# An antibody Fv against a plant cyclic phosphodiesterase

The target is a cyclic phosphodiesterase from flowering plants (Mesangiospermae).

Target sequence: MADQEDVYSVWALPPPEVSDRIKALTATLRSEFGGPQFDPHITVVGAIRLTRESATRYLRTASESLSPYAARVAAVARGFFYQCVYLLIEPTPEVLEAGAHCSKHFGYEAPTPYMPHLSLLYGDLTEEEKEKARKRVEELDAGLVGLAFKVSSIGLFKTDTEDKSLKSWEKIEICDLK

Starting Fv, with heavy and light chains each numbered sequentially: VH: QVQLQQSGPGLVKPSGTLSLTCAVSGALIDAFQQYSWVRQSPGRGLEWIGGIRGGGTAYYSPSLKSRVTMSVDQPKNQFSLHLTSVTAADTAVYYCARSDLHSEYWGQGTLVTVSS VL: DIQLTQSPSSLSVSVGDRVTITCRASQAIKMELAWYQQKPGKAPKLLLYAVDILLSGVPSRFSGSGSGTDFTLTISSLQPEDFATYYCQHYGKVHFFGGGTKVEIK

Backbone model:
Amino acid sequence: MADQEDVYSVWALPPPEVSDRIKALTATLRSEFGGPQFDPHITVVGAIRLTRESATRYLRTASESLSPYAARVAAVARGFFYQCVYLLIEPTPEVLEAGAHCSKHFGYEAPTPYMPHLSLLYGDLTEEEKEKARKRVEELDAGLVGLAFKVSSIGLFKTDTEDKSLKSWEKIEICDLK
Amino acid sequence: QVQLQQSGPGLVKPSGTLSLTCAVSGALIDAFQQYSWVRQSPGRGLEWIGGIRGGGTAYYSPSLKSRVTMSVDQPKNQFSLHLTSVTAADTAVYYCARSDLHSEYWGQGTLVTVSS
Amino acid sequence: DIQLTQSPSSLSVSVGDRVTITCRASQAIKMELAWYQQKPGKAPKLLLYAVDILLSGVPSRFSGSGSGTDFTLTISSLQPEDFATYYCQHYGKVHFFGGGTKVEIK
């Protein structure tokens, strides 16, 4: 029982006012294009299979040695397949180091070179529909590109890799950065 | 880093079944990427065989659809190709591939020869 | 089924040349058009998708354009590492590849 493994992810979280701003945007996008509901986040550790005990311990130790850091939206972009539209986060040394720091604490080797991003829309969309959604983001919130904010917390989430609806995704613990 | 390691027999008898497996390391198989098989032969060049998109929906090449099955084994973090009733025309190098948000990764390729 | 016809089938060029490769579809397609590079003995490498979007790490000398049935890959100033075979691909629900264009050193 105590050694059951599940799939977890670690997310850097925007501050509440940025999160609420993005939630309003993603709700409008879902109403127009479909797709599942999810909370705004920047993944710092992707899906990894761990026990809950280990995952919570690693989260706490990672948060104790990571300071709050600045993030900046560089662009609104389209992605491959199900990951339709996202905010590219400027890959400053600070942002990249935060990702590397969390990965080291979790024993996680990133599958691809880290590209910090905040997803806005998932779905089975054509490339034409993705471009319409990308342009719609710019119409709905023209100030989003260039937006800067402070990451002051990271969270551990249980993220079922088979659940395209994202309904089974569960917040486990949020830790403030020091 | 994502690595795709292919395995399976390189020789298959006519009318037999070609079976290949692609093991994924460095990432878990999940609903957000596409997993594909492609083959290449001197006579037909590159040919897409099929793909599994997020949520497990599979799409197959119309010319192969009646003979092909693809599957995902999430506990083993693998995906597989089965092609039945093979002939010499199925001799090719077979590749598996994984498409991520802004990247695509390919296996090393497996030469499969259909011969008596 | 969609058939993709590439032209030319091969070309001989020098470093620094502007290279243009065309891909013609048997019927109109929308934005699901990709370009791949393949070197001998290696797996294909995706360069562009959605007609004109470069993958991360692909040099800016590569560009794509086109609509309807006619699509183009351009290499603005060919480099030594660009000698390869190039394939176009339509990636709707089912995918189709072009026959390839071999770019060779003159």
């Amino acid at each position: 029982m105590a050694d059951q493994e599940d799939v977890y992810s670690v997310w850097a979280l925007p501050p509440p006012e940025v999160s609420d701003r993005i939630k309003a945007l993603t709700a409008t996008l879902r109403s127009e294009f479909g797709g599942p509901q999810f909370d705004p986040h920047i993944t710092v550790v992707g899906a990894i299979r761990l026990t809950r005990e280990s995952a919570t311990r690693y989260l706490r130790t990672a948060s104790e040695s990571l300071s709050p850091y600045a993030a900046r939206v560089a662009a609104v972009a389209r992605g491959f397949f199900y990951q339709c539209v996202y905010l590219l986060i400027e890959p400053t040394p600070e942002v990249l180091e935060a990702g590397a720091h969390c990965s080291k604490h979790f024993g996680y080797e990133a599958p691809t070179p880290y590209m910090p991003h905040l997803s806005l829309l998932y779905g089975d969309l054509t490339e034409e529909e993705k471009e319409k959604a990308r342009k719609r983001v710019e119409e709905l919130d023209a100030g989003l590109v260039g937006l800067a904010f402070k990451v002051s917390s990271i969270g551990l989430f249980k993220t079922d890799t088979e659940d395209k609806s994202l309904k089974s995704w569960e917040k486990i613990e949020i830790c403030d950065l020091k | 880093q994502v690595q795709l390691q292919q395995s399976g027999p390189g020789l298959v008898k006519p009318s037999g079944t070609l079976s290949l497996t692609c093991a994924v390391s460095g990432a878990l198989i999940d609903a957000f990427q596409q997993y594909s098989w492609v083959r290449q032969s001197p006579g037909r060049g590159l040919e897409w065989i099929g793909g599994i998109r997020g949520g497990g929906t599979a799409y197959y090449s119309p010319s192969l659809k009646s003979r092909v099955t693809m599957s995902v084994d999430q506990p083993k973090n693998q995906f597989s190709l089965h092609l039945t009733s093979v002939t010499a025309a199925d001799t090719a190098v077979y590749y598996c591939a994984r498409s991520d948000l802004h990247s695509e990764y390919w296996g090393q390729g497996t030469l499969v020869t259909v011969s008596s | 089924d969609i058939q993709l016809t590439q032209s030319p089938s091969s070309l001989s060029v020098s470093v620094g040349d502007r290279v243009t490769i065309t891909c013609r579809a048997s019927q109109a397609i929308k934005m699901e058009l990709a370009w791949y590079q393949q070197k001998p003995g290696k797996a294909p490498k995706l360069l562009l998708y959605a007609v004109d979007i470069l993958l991360s790490g692909v040099p800016s000398r590569f560009s794509g354009s086109g609509s309807g049935t006619d699509f183009t890959l351009t290499i603005s100033s060919l480099q030594p590492e660009d000698f390869a075979t190039y394939y176009c691909q339509h990636y709707g629900k089912v995918h189709f590849f072009g026959g390839g264009t071999k770019v060779e050193i003159k």

All structures and effects described here come from computational prediction, not measurement, and real binding may differ.

## The first and third heavy-chain loops

The first variant combines heavy G26A and heavy L101N. G26 only grazes target E109, A110 and P111. L101, in CDR-H3, lies against target G79, Q83, Y86, M115 and H117, and its backbone hydrogen-bonds to that of target F80. With both changes in place, predicted binding stays about level, so the starting design remains the running best. A26 stays peripheral. N101 keeps the backbone bond and trades most of the leucine's packing for a hydrogen bond to target Q83, while heavy H102 picks up target Q83 and Y86. The new contacts may offset the lost ones.

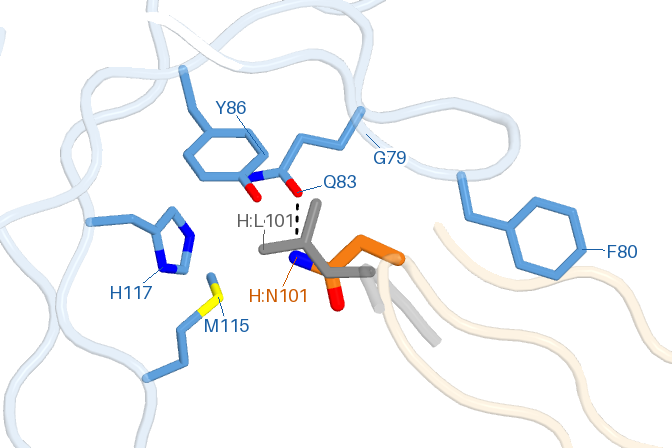
Heavy L101N among target G79, F80, Q83, Y86, M115 and H117, with the old side chain gray, the new one orange and the target's residues blue. Only one of the repeated predictions is pictured each time, with dashes for its possible hydrogen bonds; the text counts only contacts that most of the models share.

Heavy Y105N replaces a CDR-H3 ring that rests on target T112. Once this variant is considered, binding is expected to stay roughly level with the running best, and the tyrosine stays. N105 makes no lasting contact with the target, so the ring's contact probably contributes little.

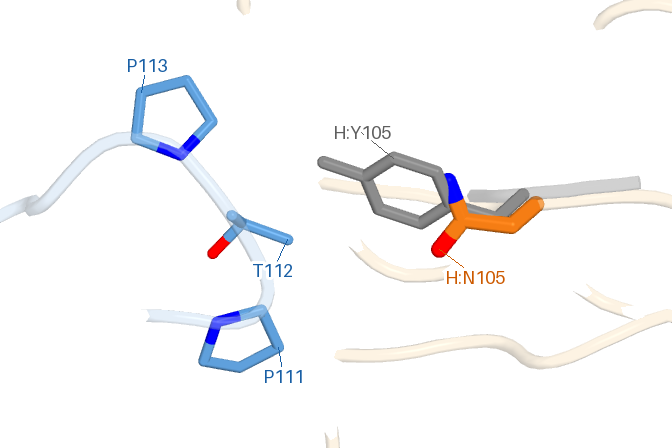
Heavy Y105N beside target P111, T112 and P113.

Heavy A27S adds a hydroxyl to a CDR-H1 residue that sits against target P111. The variant is predicted to keep about the same affinity and is not carried forward. Serine touches the proline just as alanine does, and either small side chain seems to serve.

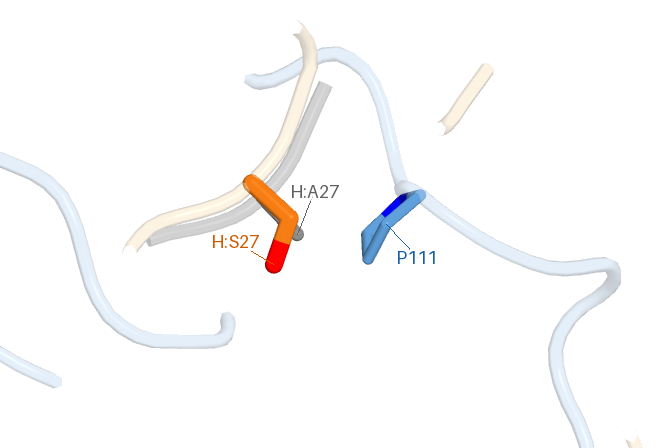
Heavy A27S next to target P111.

Heavy A31R lengthens a CDR-H1 residue that touches target K164 and shares a backbone hydrogen bond with target T161. The modeled complex suggests that A31R tightens binding, and it becomes the running best. Arginine keeps the backbone bond, adds hydrogen bonds to the backbone of target D160, T161 and D163, and reaches target L166 and W169. Heavy V2 and A27 lose interactions with target P111, but fuller engagement of the loop around target T161 appears to outweigh that.

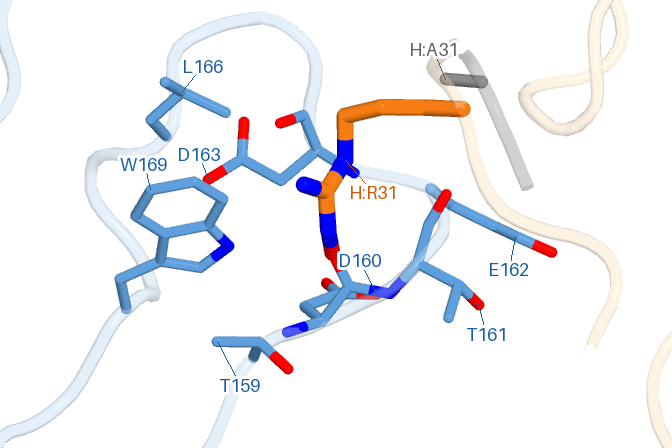
Heavy A31R with target D160, T161, D163, L166 and W169.

## The heavy loops and their light-chain neighbors

The next variant carries heavy R53Y, D100L and S103A with light Y91F. Heavy R53, in CDR-H2, leans on target Y82 and forms a salt bridge with target D124, though it lies near the like charge of target K164. Heavy D100 and S103 just brush the target near F80. Light Y91, in CDR-L3, contacts target E127 and hydrogen-bonds to it. The predicted binding verdict is much worse, and the running best stands. The variant cannot be placed reliably on the target, so its contacts are unknown. Removing the arginine's charge and the tyrosine's hydroxyl could each matter, but the four changes cannot be separated.

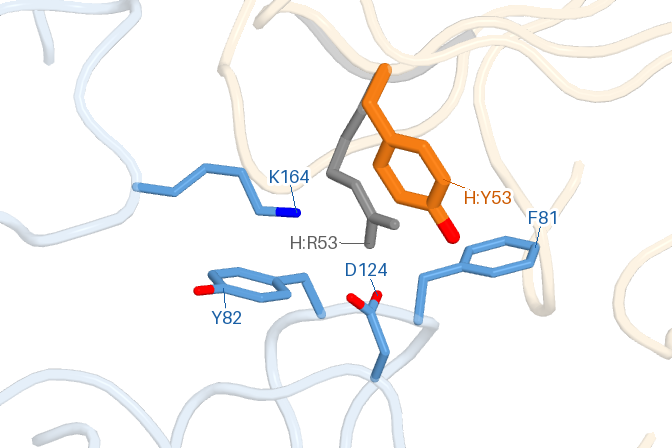
Heavy R53Y, laid onto the earlier design's pose, near target F81, Y82, D124 and K164.

Heavy R31V comes paired with heavy L101M. R31 bonds to the target backbone at D160, T161 and D163, while L101 sits among target Q83, Y86, M115 and H117. With R31V and L101M in place, predicted binding rises, and both are carried forward. Valine gives up the arginine's side-chain bonds but keeps the backbone bond to target T161 and nestles against target E162, D163 and K164. Methionine keeps the leucine's partners, and heavy V2 and A27 regain their interactions with target P111. A compact residue 31 may let CDR-H1 engage both target loops at once, though the methionine could also be responsible.

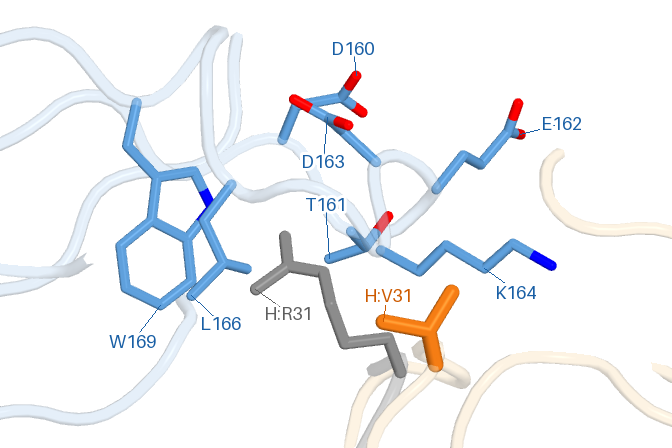
Heavy R31V beside target T161, E162, D163, K164, L166 and W169.

Heavy G55L and light E32N come next. G55, in CDR-H2, skims target K164. E32, in CDR-L1, lies against target E127 and hydrogen-bonds to its backbone. Once this variant is considered, binding is expected to decrease relative to the running best, and it is set aside. Light N32 preserves both interactions, heavy L55 hardly reaches target T161 and E162, and light Y91 loses touch with target F80. Glycine allows backbone angles that leucine resists, so strain in CDR-H2 is one possible cause, but neither change is isolated.

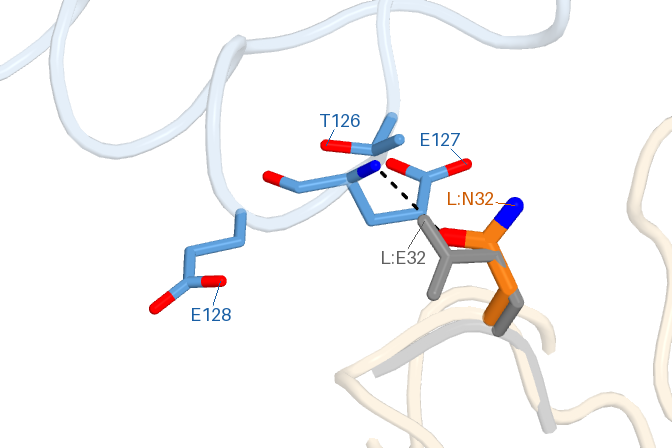
Light E32N with target T126, E127 and E128.

Heavy V31A restores the starting residue in place of the valine that touches target E162, D163 and K164. This variant is predicted to lose affinity, so valine stays. Alanine retains the backbone bond to target T161 but no longer reaches target D163. Since this is a single change, valine evidently does better than alanine here. Arginine also outperformed alanine earlier, which suggests that this target loop favors more side chain than a methyl group.

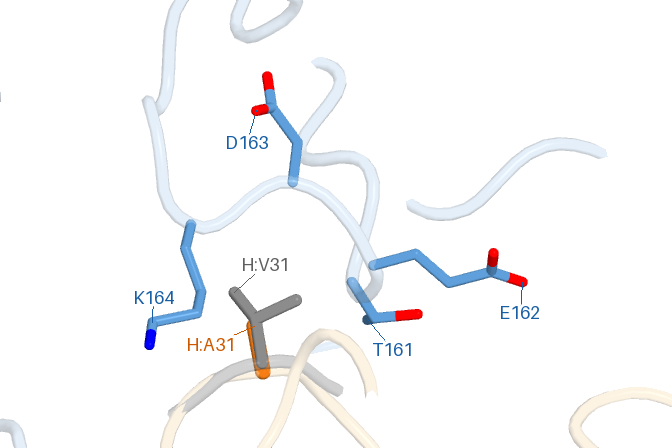
Heavy V31A against target T161, E162, D163 and K164.

Another variant combines heavy T57Q, Y59D, S99T and Y105G. T57 and Y59, in CDR-H2, have no stable contact with the target. S99, in CDR-H3, sits against target F80 and F81, and Y105 against target T112. The modeled complex suggests that this set loosens binding, and it is dropped. Q57 gains a hydrogen bond to target K164, while D59 and G105 stay clear of the target. T99 loses target F81, heavy M101 loses its backbone bond to target F80, and light Y91 also parts from that residue. A disturbed fit around target F80 is a plausible cause, though no single change can be blamed.

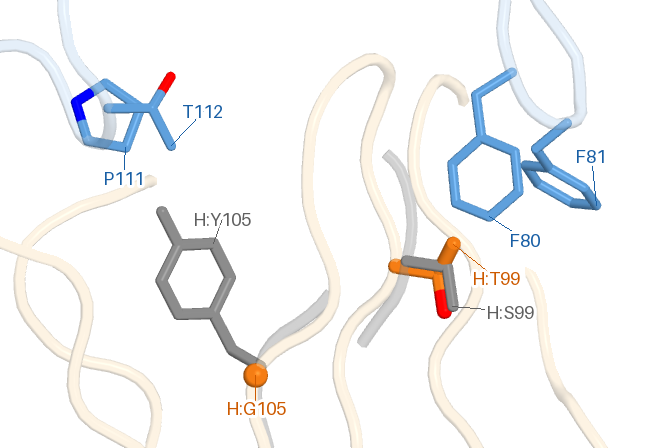
Heavy S99T and Y105G with target F80, F81, P111 and T112.

## The light chain at the acidic helix

Light M31L alters a CDR-L1 residue lying across target E127 and E128. The predicted verdict on binding is steady, and methionine is retained. Leucine touches the same glutamates, so either nonpolar side chain can apparently cover this part of the helix.

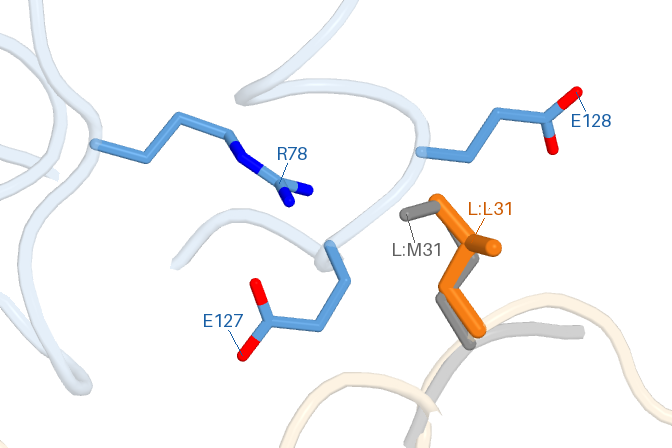
Light M31L near target R78, E127 and E128.

Light K30G removes a CDR-L1 side chain that touches target E128 and forms a salt bridge with it. With K30G in place, predicted binding stays about level, and the running best is unchanged. Glycine has no lasting target contact, and light M31 slips off target E127, while heavy T57 gains a hydrogen bond to target K164 and light H95 meets target F81. Those gains may compensate, or the bridge may be worth little, as is common when charges are exposed to water.

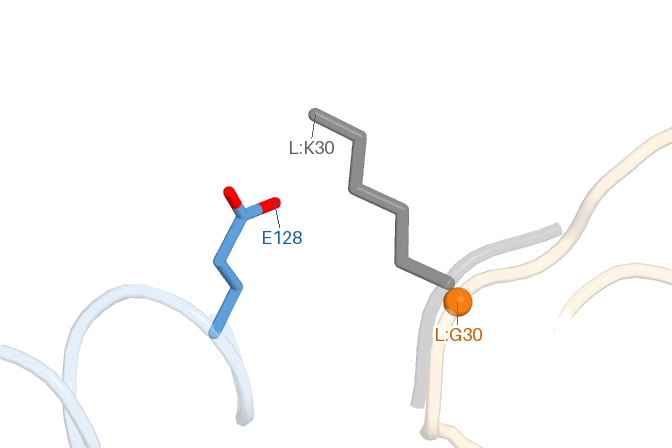
Light K30G opposite target E128.

The following variant joins heavy Q34H, R53K and H102N with light E32N. Heavy Q34 touches target F81, and heavy R53 pairs with target D124. Heavy H102 lies against target M115 and Y86, hydrogen-bonding to the tyrosine, and light E32 bonds to the backbone of target E127. Once this variant is considered, binding is expected to increase, and all four changes enter the running best.

Heavy H34 stays on target F81, heavy K53 keeps the salt bridge and presses against target D124, and heavy N102 retains only target M115. Light N32 keeps the backbone bond, and light M31 extends to target E131. A neutral amide may suit this acidic helix better than a glutamate does. However, light E32N was also in an earlier variant predicted to bind less well, so its own contribution remains uncertain.

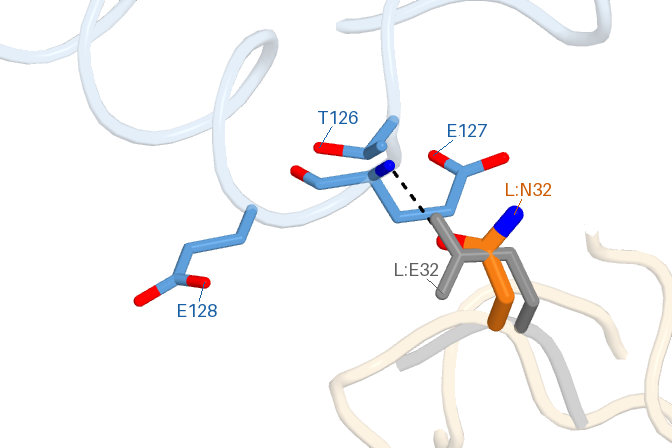
Light E32N alongside target T126, E127 and E128.

## Around the target's aromatic stretch, F80 to Y82

Light Y91N shortens the CDR-L3 residue that touches both target F80 and E127 and hydrogen-bonds to the glutamate. The variant is predicted to lose a great deal of affinity, and tyrosine is kept. Asparagine makes no stable target contact, and the effects spread. Heavy K53 loses its salt bridge to target D124, heavy S99 leaves target F80, and light N32 loses its bond to target E127. Tyrosine, with a ring for packing and a hydroxyl at its tip, probably helps seat both chains.

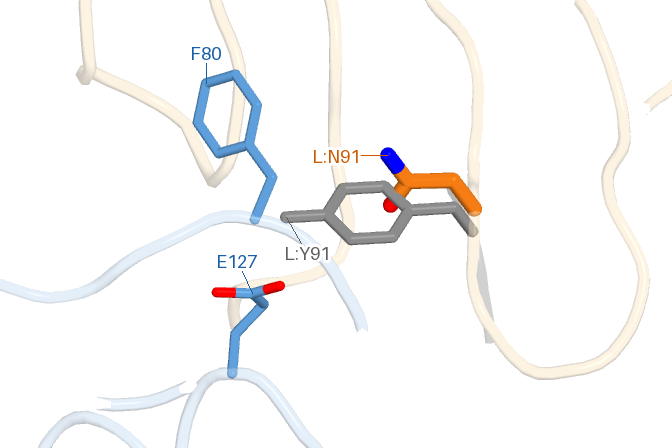
Light Y91N with target F80 and E127.

Heavy K53T and S103E are now combined with light Y49V and Y91H. Heavy K53 pairs with target D124, and heavy S103 grazes target T112. Light Y49, a framework residue, lies against target G79, F80 and E127 and hydrogen-bonds to the backbone of target R78. Light Y91 spans target F80 and E127. The modeled complex suggests much looser binding, and the running best is retained. No trustworthy binding arrangement emerges. Replacing both tyrosines around target F80 is a likely cause, consistent with light Y91N, but the heavy-chain changes may contribute too.

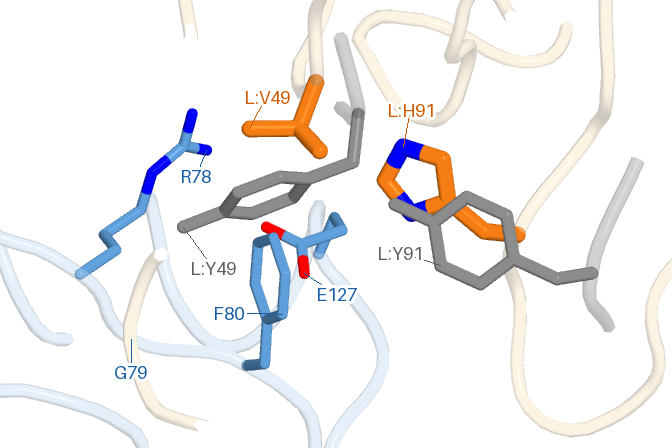
Light Y49V and Y91H around target R78, G79, F80 and E127.

Heavy Q33V changes a CDR-H1 residue in only faint contact with target Q83. The predicted binding verdict is an improvement, and the change is carried forward. Valine itself only brushes target Y82, so its direct contacts do not explain the gain. Nearby, heavy I29 gains a backbone hydrogen bond to target T161, and heavy F32 exchanges target Q83 and W169 for K164. The branched side chain may act by adjusting the loop's shape.

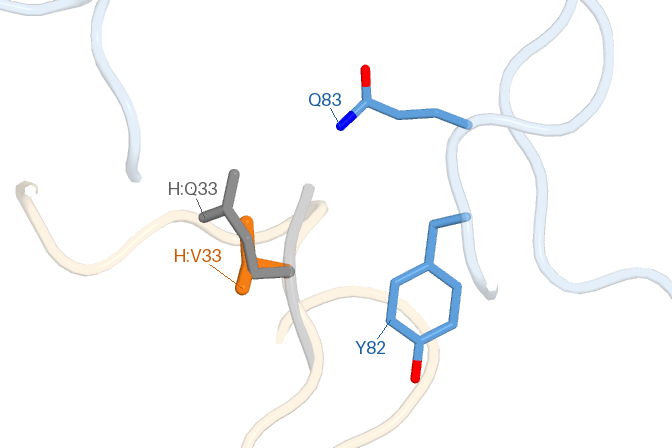
Heavy Q33V near target Y82 and Q83.

## What this target wants

The best design overall carries heavy A31V, Q33V, Q34H, R53K, L101M and H102N, plus light E32N. Its interface is modeled with confidence, and it is predicted to bind far better than the starting design.

Final sequence: VH: QVQLQQSGPGLVKPSGTLSLTCAVSGALIDVFVHYSWVRQSPGRGLEWIGGIKGGGTAYYSPSLKSRVTMSVDQPKNQFSLHLTSVTAADTAVYYCARSDMNSEYWGQGTLVTVSS VL: DIQLTQSPSSLSVSVGDRVTITCRASQAIKMNLAWYQQKPGKAPKLLLYAVDILLSGVPSRFSGSGSGTDFTLTISSLQPEDFATYYCQHYGKVHFFGGGTKVEIK

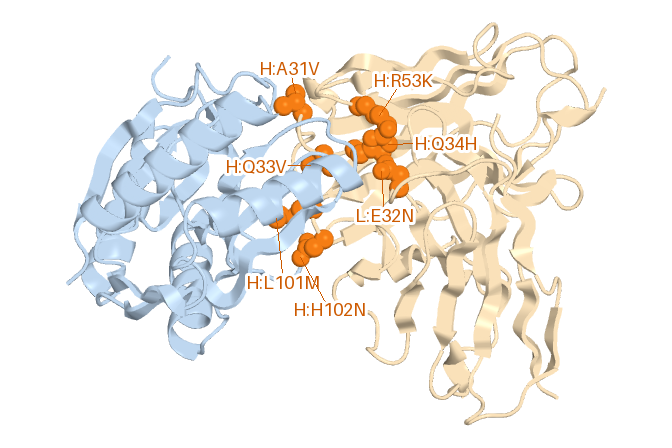
The whole final complex, with the target pale blue, the binder pale orange and the side chains that differ from the start as orange spheres.

The predictions favor a binder that surrounds target F80 with both chains. The clearest requirement is tyrosine at light 91, spanning target F80 and E127. Light Y49 and heavy S99 also flank F80, and heavy 101 bonds to its backbone. Methionine at heavy 101 fits among target Q83, Y86, M115 and H117, though it is never shown to beat leucine on its own.

At the target loop from T161 to K164, the predictions favor backbone hydrogen bonds from CDR-H1, more bulk than alanine at heavy 31, and valine over glutamine at heavy 33. Heavy F32, H34 and K53 gather around target Y82 in the final model, and the acidic helix accepts a nonpolar residue at light 31 and a neutral hydrogen-bonding one at light 32. Heavy 27, heavy 105 and light 30 each tolerate the single change tried there.

The predictions argue most strongly against replacing light Y91, since every variant that does so fares far worse. With less certainty, because these changes come only in combinations, they also discourage removing the positive charge at heavy 53, shrinking light Y49, or adding bulk at heavy 55 or 99.